Engineer: How does a nanobody grip a site where greasy helical side chains lie beside a strand's polar backbone, with charges at the rim? The target is a Uma2 family endonuclease from Methylococcaceae, possibly just one domain.

Target sequence: MRLTHFLSALVFGKAIVSVQNPLQLGDLSEPEPDFTLLKPNADFYCSRHPNANDVLLLIEVADSSLSFDQNQKLRLYATHNIPEYWLMNLNDPCVEIYRQPHGDCYGEKTALRVGDSITLSQLDQITINIADIL

Starting nanobody: QVQLVESGGGLVQAGGSLRLSCAASGSISSFSVAGWYRQAPGKQRELVAAIFRSGTTNYADSVKGRFTISRDNAKNTVYLQMNSLKPGDTAVYYCNLYKLGAYYDIDYWGQGTQVTVSS

The two are predicted to dock like this:
């Protein structure tokens, strides 16, 4: 999977990188996000699926930010208080950064492009250049 | 193609220092991550240190405070300053450069340099 090496090196010893694995969101939802950065866990979530409280960052990769499926995912993640959500649009190359979940939406949205950088909200010593992930 | 050549390894007594260098045959400025990995006999290769174009660095817990990674884009070289060496640091050290490609990740590795720390 693209980005697995990058993310693994970036957060080694600080978070667990999960790739297309189940995330338990309430009783009725178990999405498989493209990437999730999870809080450290001794058995690497072998004994249970991670839940919303384990998530530091959730990343979905798409070729469009306007699909019905992507809109449903955004509401799902906000409803379950995922603290930072990224929608990576590979075709209009940008990263939409969502923070401050409240109800079924996020109070903050920023679109970043090549040339921009961002510091993770839940891992405050990690800065990423957008050029490195698009 | 970029070729990576490590140097600066060798035999050193515990408590000593070494500086590893990784010379690239081409520009390193386009690579998003430069890293040093190590592999001891009978063990899997493990990340030691990484430096990102953003300036973010990450270190294995076992080397924090003792090792420092840096990159010099003008010289196309990545360094690992290794201080307060311990016998447990004995391994082959590999340089790595990584970036996203259009269809697949672009990932280059050096041939490795041996570091041996005697007690």

Analyst: It has to cover nonpolar surface while giving buried polar groups hydrogen-bond partners. Every structure and binding change here is computed, not measured. Numbering runs sequentially along each chain, without an antibody scheme.

Initially, binder Val33, Phe52 and Tyr98 lie against the target's helical Phe6. CDR2 hydrogen-bonds to target backbone, and the binder's Arg53 pairs with target Asp132. Each mutant is compared with the reference, the best design so far.

Engineer: Does binding get better or worse with Gly101Leu and Asp105Gln, both in CDR3?

Analyst: Much worse, the prediction says. Leu101 gains a backbone hydrogen bond to target Arg2, but binder Leu100 loses target Leu3. Asp105 grazed target Met1, Arg2 and Leu3; Gln105 grazes only Arg2. Losing glycine's flexibility or aspartate's charge could be responsible.

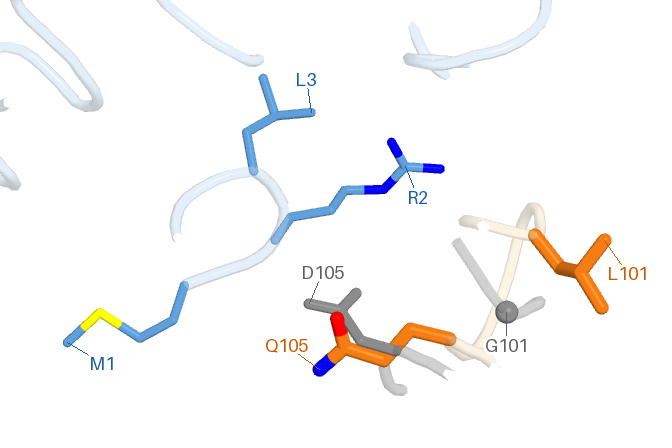
Gly101Leu and Asp105Gln near target Met1, Arg2 and Leu3, with old side chains gray, new ones orange and target residues blue. Throughout, dashed lines are the polar contacts of just the one model drawn; the text counts only contacts that most of the models share.

Engineer: Say we put Ile28Leu into CDR1. Gain, loss or no real change?

Analyst: No real change is predicted. Neither isomer makes lasting contact with the target, so the reference stays.

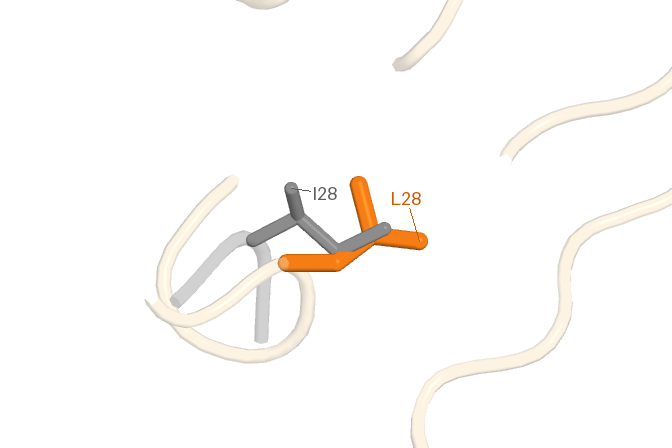
Ile28Leu, with no target residue close enough to draw.

Engineer: Does Ser54Gly in CDR2 give the target a stronger partner?

Analyst: No, a weaker one in the model. Ser54 hydrogen-bonds to the backbone of target Thr127 and rests against Thr127 and Ile128. Glycine only brushes target Asn129, and the binder's Ser32 and Arg53 lose packing too. The serine probably anchors the loop to that strand.

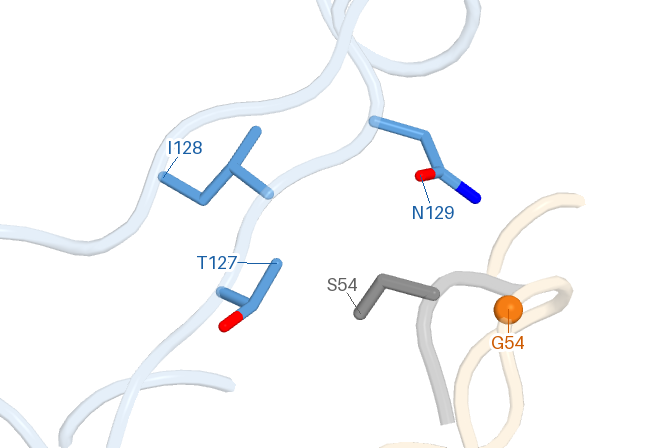
Ser54Gly beside target Thr127, Ile128 and Asn129.

Engineer: Are Ser54Tyr and Asn58Phe together likely to make the binder stickier?

Analyst: No, likely far less sticky, and the model cannot place it reliably. Both original CDR2 residues hydrogen-bond to target backbone, Asn58 at Ala9, Leu10 and Phe12. Rings may be too bulky there, though the pair's effects cannot be separated.

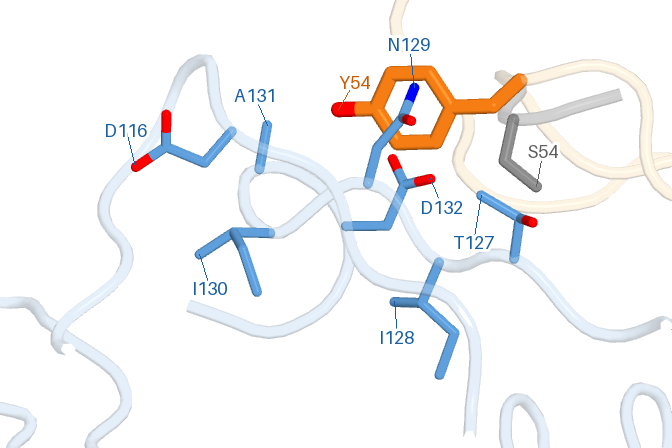
Ser54Tyr laid onto the earlier design's pose, near target Thr127, Ile128 and Asn129.

Engineer: Does binding rise after Val33Ile in CDR1 and Tyr98Phe in CDR3?

Analyst: Yes, predicted binding rises, and this mutant becomes the reference. Ile33 keeps valine's contact with target Phe6. Phe98 stays against target His5, though here it loses Phe6, and binder Leu100 loses target Leu3. An added carbon and a removed hydroxyl plausibly suit this greasy helix, but the contacts show no clear gain, and neither replacement earns credit alone.

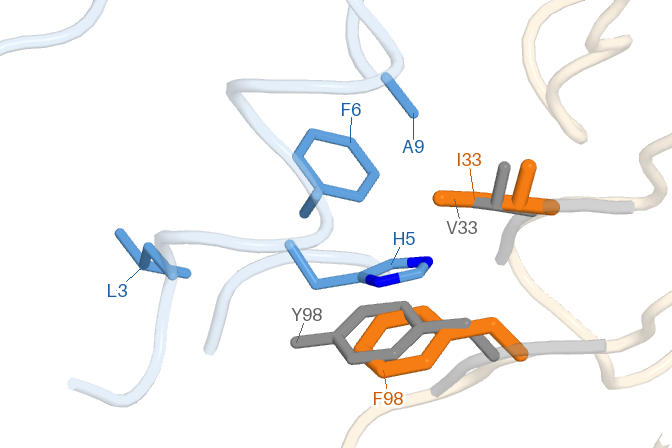
Val33Ile and Tyr98Phe by target Leu3, His5, Phe6 and Ala9.

Engineer: Is binding enhanced by Ser32Val in CDR1 with Ser54Pro?

Analyst: No, it is predicted to be greatly diminished. Val32 still touches target Phe6 and Asp132 but cannot make the hydrogen bond Ser32 now gives Asp132. Pro54 sits against target Ile128 and Asn129 without the bond to Thr127, and binder Arg53 loses packing against Asp132. Nonpolar contact seems a poor substitute for those bonds.

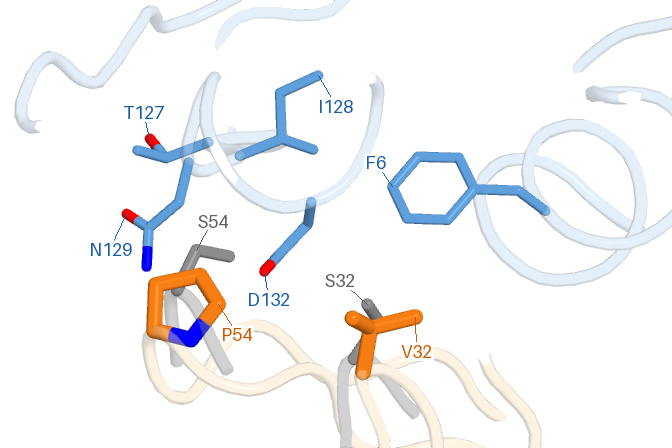
Ser32Val and Ser54Pro near target Phe6, Thr127, Ile128, Asn129 and Asp132.

Engineer: Is binding better or worse with Thr56Phe in CDR2?

Analyst: Better, by the prediction, so it is carried forward. Threonine touched target Ile126 and bonded to the Thr127 backbone; the ring spans target Leu10, Gln125 and Ile126. Covering that largely nonpolar patch apparently outweighs the lost bond. It also seems to offset binder Asn58 releasing target Ala9, and binder Lys64 approaching the like-charged target Lys14.

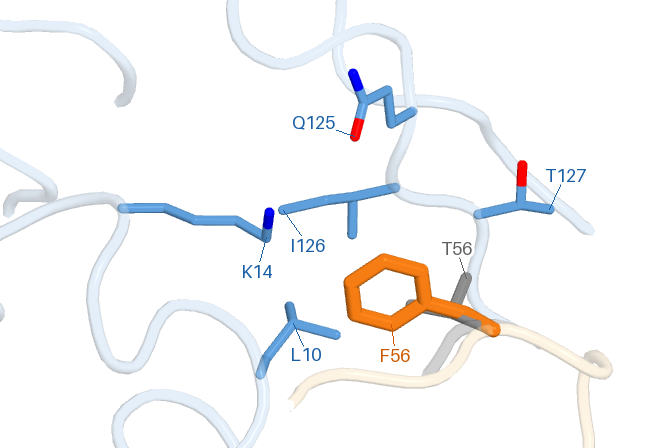
Thr56Phe among target Leu10, Gln125, Ile126 and Thr127.

Engineer: Suppose we introduce Ser32Glu. Gain, loss or neither?

Analyst: A large predicted loss, with no dependable binding arrangement. Ser32 fits against target Phe6 and hydrogen-bonds to Asp132. Glutamate would bring a longer, negative side chain next to that carboxylate, so repulsion and crowding are plausible causes.

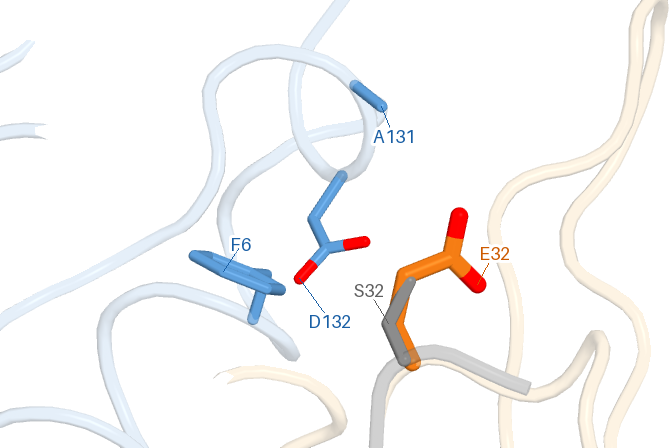
Ser32Glu near target Phe6, Ala131 and Asp132.

Engineer: Does Ile33Trp make a stronger partner?

Analyst: No, a weaker one is expected. Tryptophan reaches target His5 and Ala9 as well as Phe6, and binder Phe56 picks up target Lys14. But binder Phe98, which touches Phe6 in the current reference, loses that contact. The large ring may displace its neighbor, so touching more need not mean fitting better.

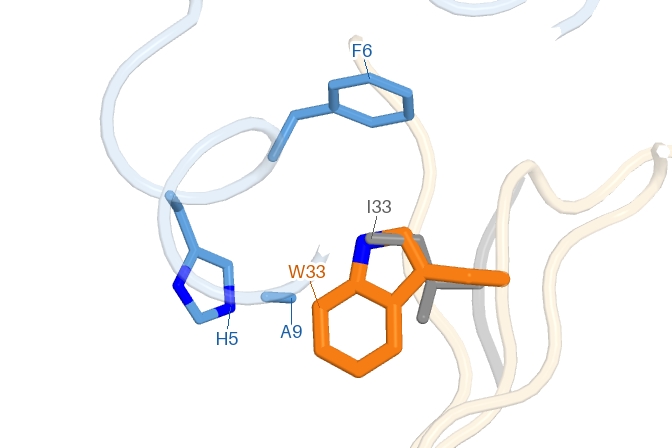
Ile33Trp against target His5, Phe6 and Ala9.

Engineer: Is Phe56Trp likely to be stickier?

Analyst: No, likely unchanged. Tryptophan keeps target Leu10, Gln125 and Ile126, adds Lys14 and hydrogen-bonds to the Leu10 backbone. The contacts don't explain why these extras bring no benefit. There seems to be room for either ring, and Phe56 stays.

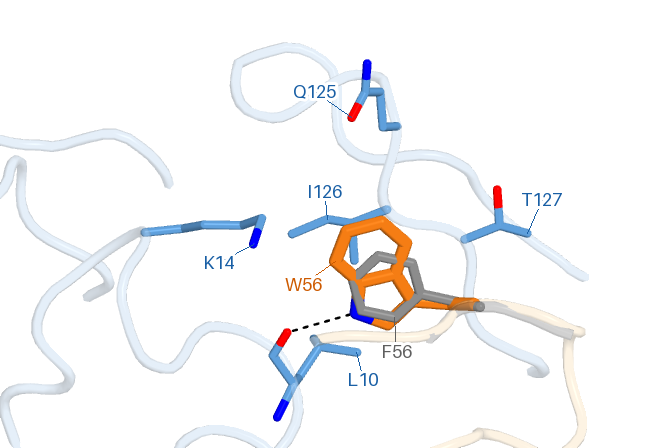
Phe56Trp among target Leu10, Lys14, Gln125 and Ile126.

Engineer: Does binding rise with Ser54Ala plus Gly101Leu?

Analyst: No, it falls steeply in the model. Ala54 keeps target Ile128 but loses Thr127, hydrogen bond included. Leu101 makes a backbone bond to target Arg2 that Gly101 already makes in this reference, and binder Asn58 regains its bond to target Ala9. The missing hydroxyl fits the Ser54Gly result, but leucine may share the blame.

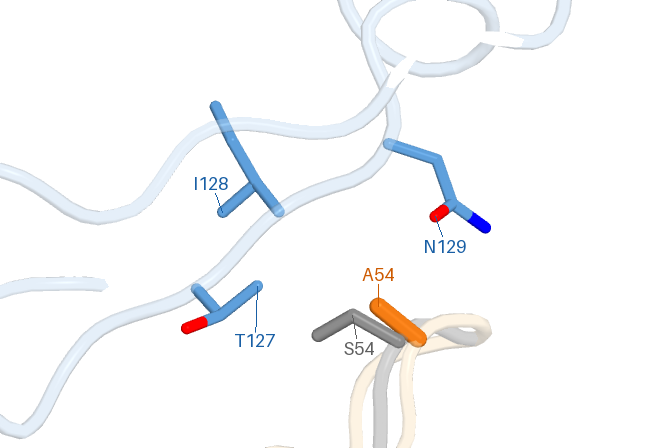
Ser54Ala beside target Thr127, Ile128 and Asn129.

Engineer: Do Phe56Asn and Gly101Arg enhance binding?

Analyst: No, predicted binding is sharply diminished, and the complex is too uncertain to read contacts from. Asparagine gives up the ring that covered target Leu10 and Ile126, while arginine would put positive charge near target Arg2. Either could hurt.

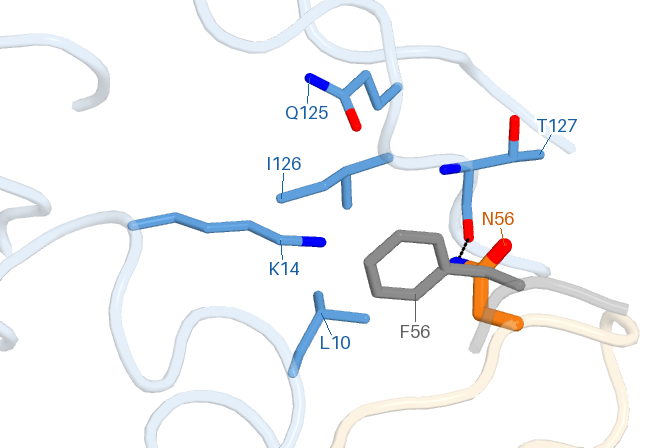
Phe56Asn near target Leu10, Gln125 and Ile126.

Engineer: Is Asn58Ser better or worse?

Analyst: Far worse, according to the model. Asparagine's amide, both donor and acceptor, bonds to the backbone of target Leu10 and Phe12. The shorter serine bonds to Ala9 instead. Binder Lys64 no longer sits close to target Lys14, yet that is no rescue, which suggests the amide's reach and geometry matter more.

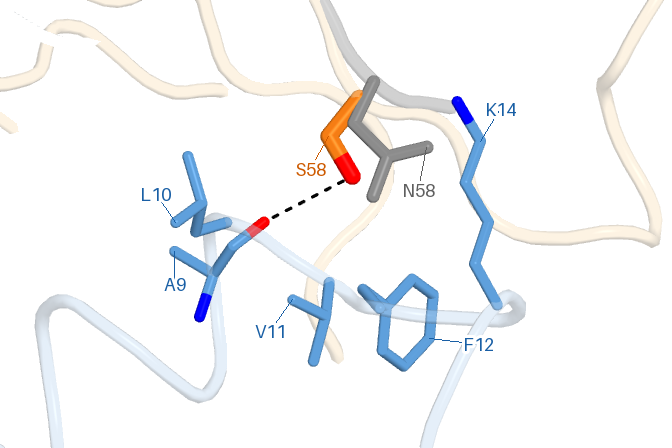
Asn58Ser beside target Ala9, Leu10 and Phe12.

Engineer: Say we make Arg53Ser in CDR2. Gain, loss or no real change?

Analyst: A predicted gain, giving a new reference. The salt bridge to target Asp132 gives way to serine hydrogen bonds with both Asn129 and Asp132, while binder Gly101 loses its bond to target Arg2. Arginine is costly to immobilize and strip of water, which may explain why a short hydroxyl side chain does better.

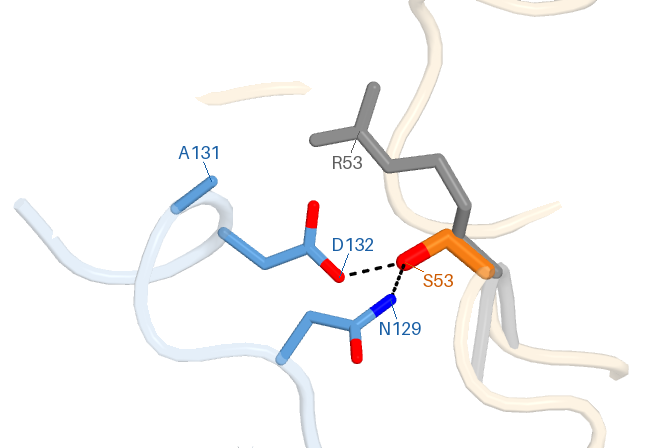
Arg53Ser by target Asn129, Ala131 and Asp132.

Engineer: Does Asp107Ser in CDR3 give a stronger partner?

Analyst: No, an equivalent one in the prediction. Neither residue holds a contact with the target, so this charge appears dispensable. The reference keeps Asp107.

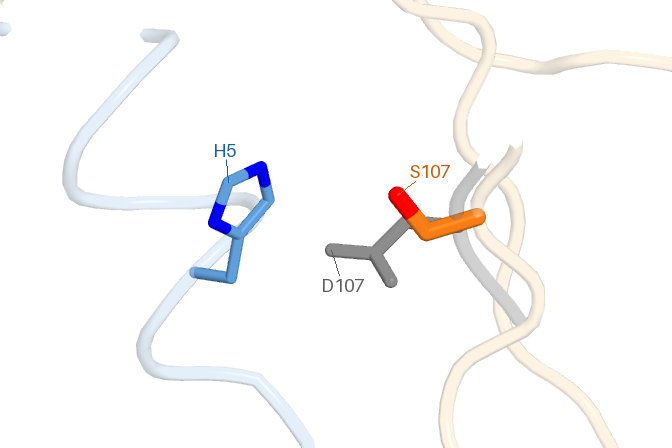
Asp107Ser with target His5 nearby.

Engineer: Are Phe56Leu and Asp107Glu likely to make it stickier?

Analyst: No, likely much less sticky. Leu56 retains target Ile126 but loses Leu10 and Gln125, while Glu107 just skims target His5. Binder Ser54 and Asn58 lose packing against target Thr127 and Lys14 respectively, although binder Lys64 is no longer near Lys14. Leucine probably covers too little of the patch, but glutamate's part is not isolated.

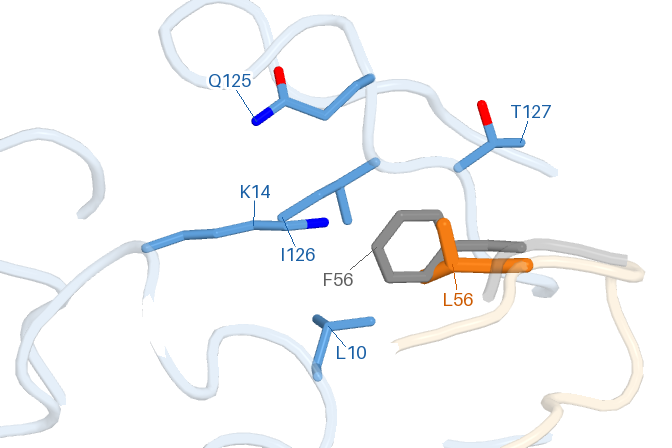
Phe56Leu near target Leu10, Gln125 and Ile126.

Engineer: Which design comes out best overall?

Analyst: The one carrying Val33Ile, Arg53Ser, Thr56Phe and Tyr98Phe. It is predicted to bind far better than the start, with a confidently modelled interface.

Final nanobody: QVQLVESGGGLVQAGGSLRLSCAASGSISSFSIAGWYRQAPGKQRELVAAIFSSGFTNYADSVKGRFTISRDNAKNTVYLQMNSLKPGDTAVYYCNLFKLGAYYDIDYWGQGTQVTVSS

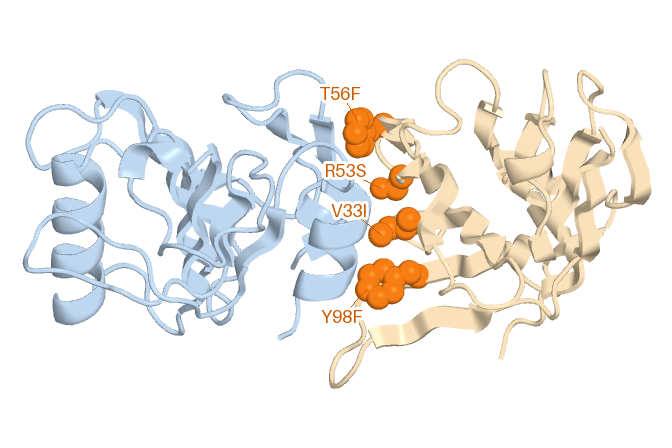
The whole final complex, target pale blue and binder pale orange, with side chains that differ from the start as orange spheres.

Engineer: So what does this target want from a binder?

Analyst: The predictions favor fitted nonpolar side chains over its helix: binder Ile33, Phe52 and Phe98 around target Phe6, with framework Leu47 against target Ala9 and Phe12, and binder Leu100 against target Arg2 and Ile133. Binder positions 47, 52 and 100 are never varied, so their support comes from contacts alone. At binder position 56, the predictions favor an aromatic ring, phenylalanine or tryptophan, bridging target Leu10 and Ile126.

Around that core they favor compact, neutral hydrogen bonders: binder Ser32 and Ser53 for target Asp132, Ser54 for the target's Thr127 backbone, and Asn58 for its Leu10 and Phe12 backbone.

They disfavor glutamate at binder position 32, tryptophan at 33, shortening Asn58 and removing Ser54's side chain. Mutants that enlarge Gly101 also fare badly, though always alongside another replacement.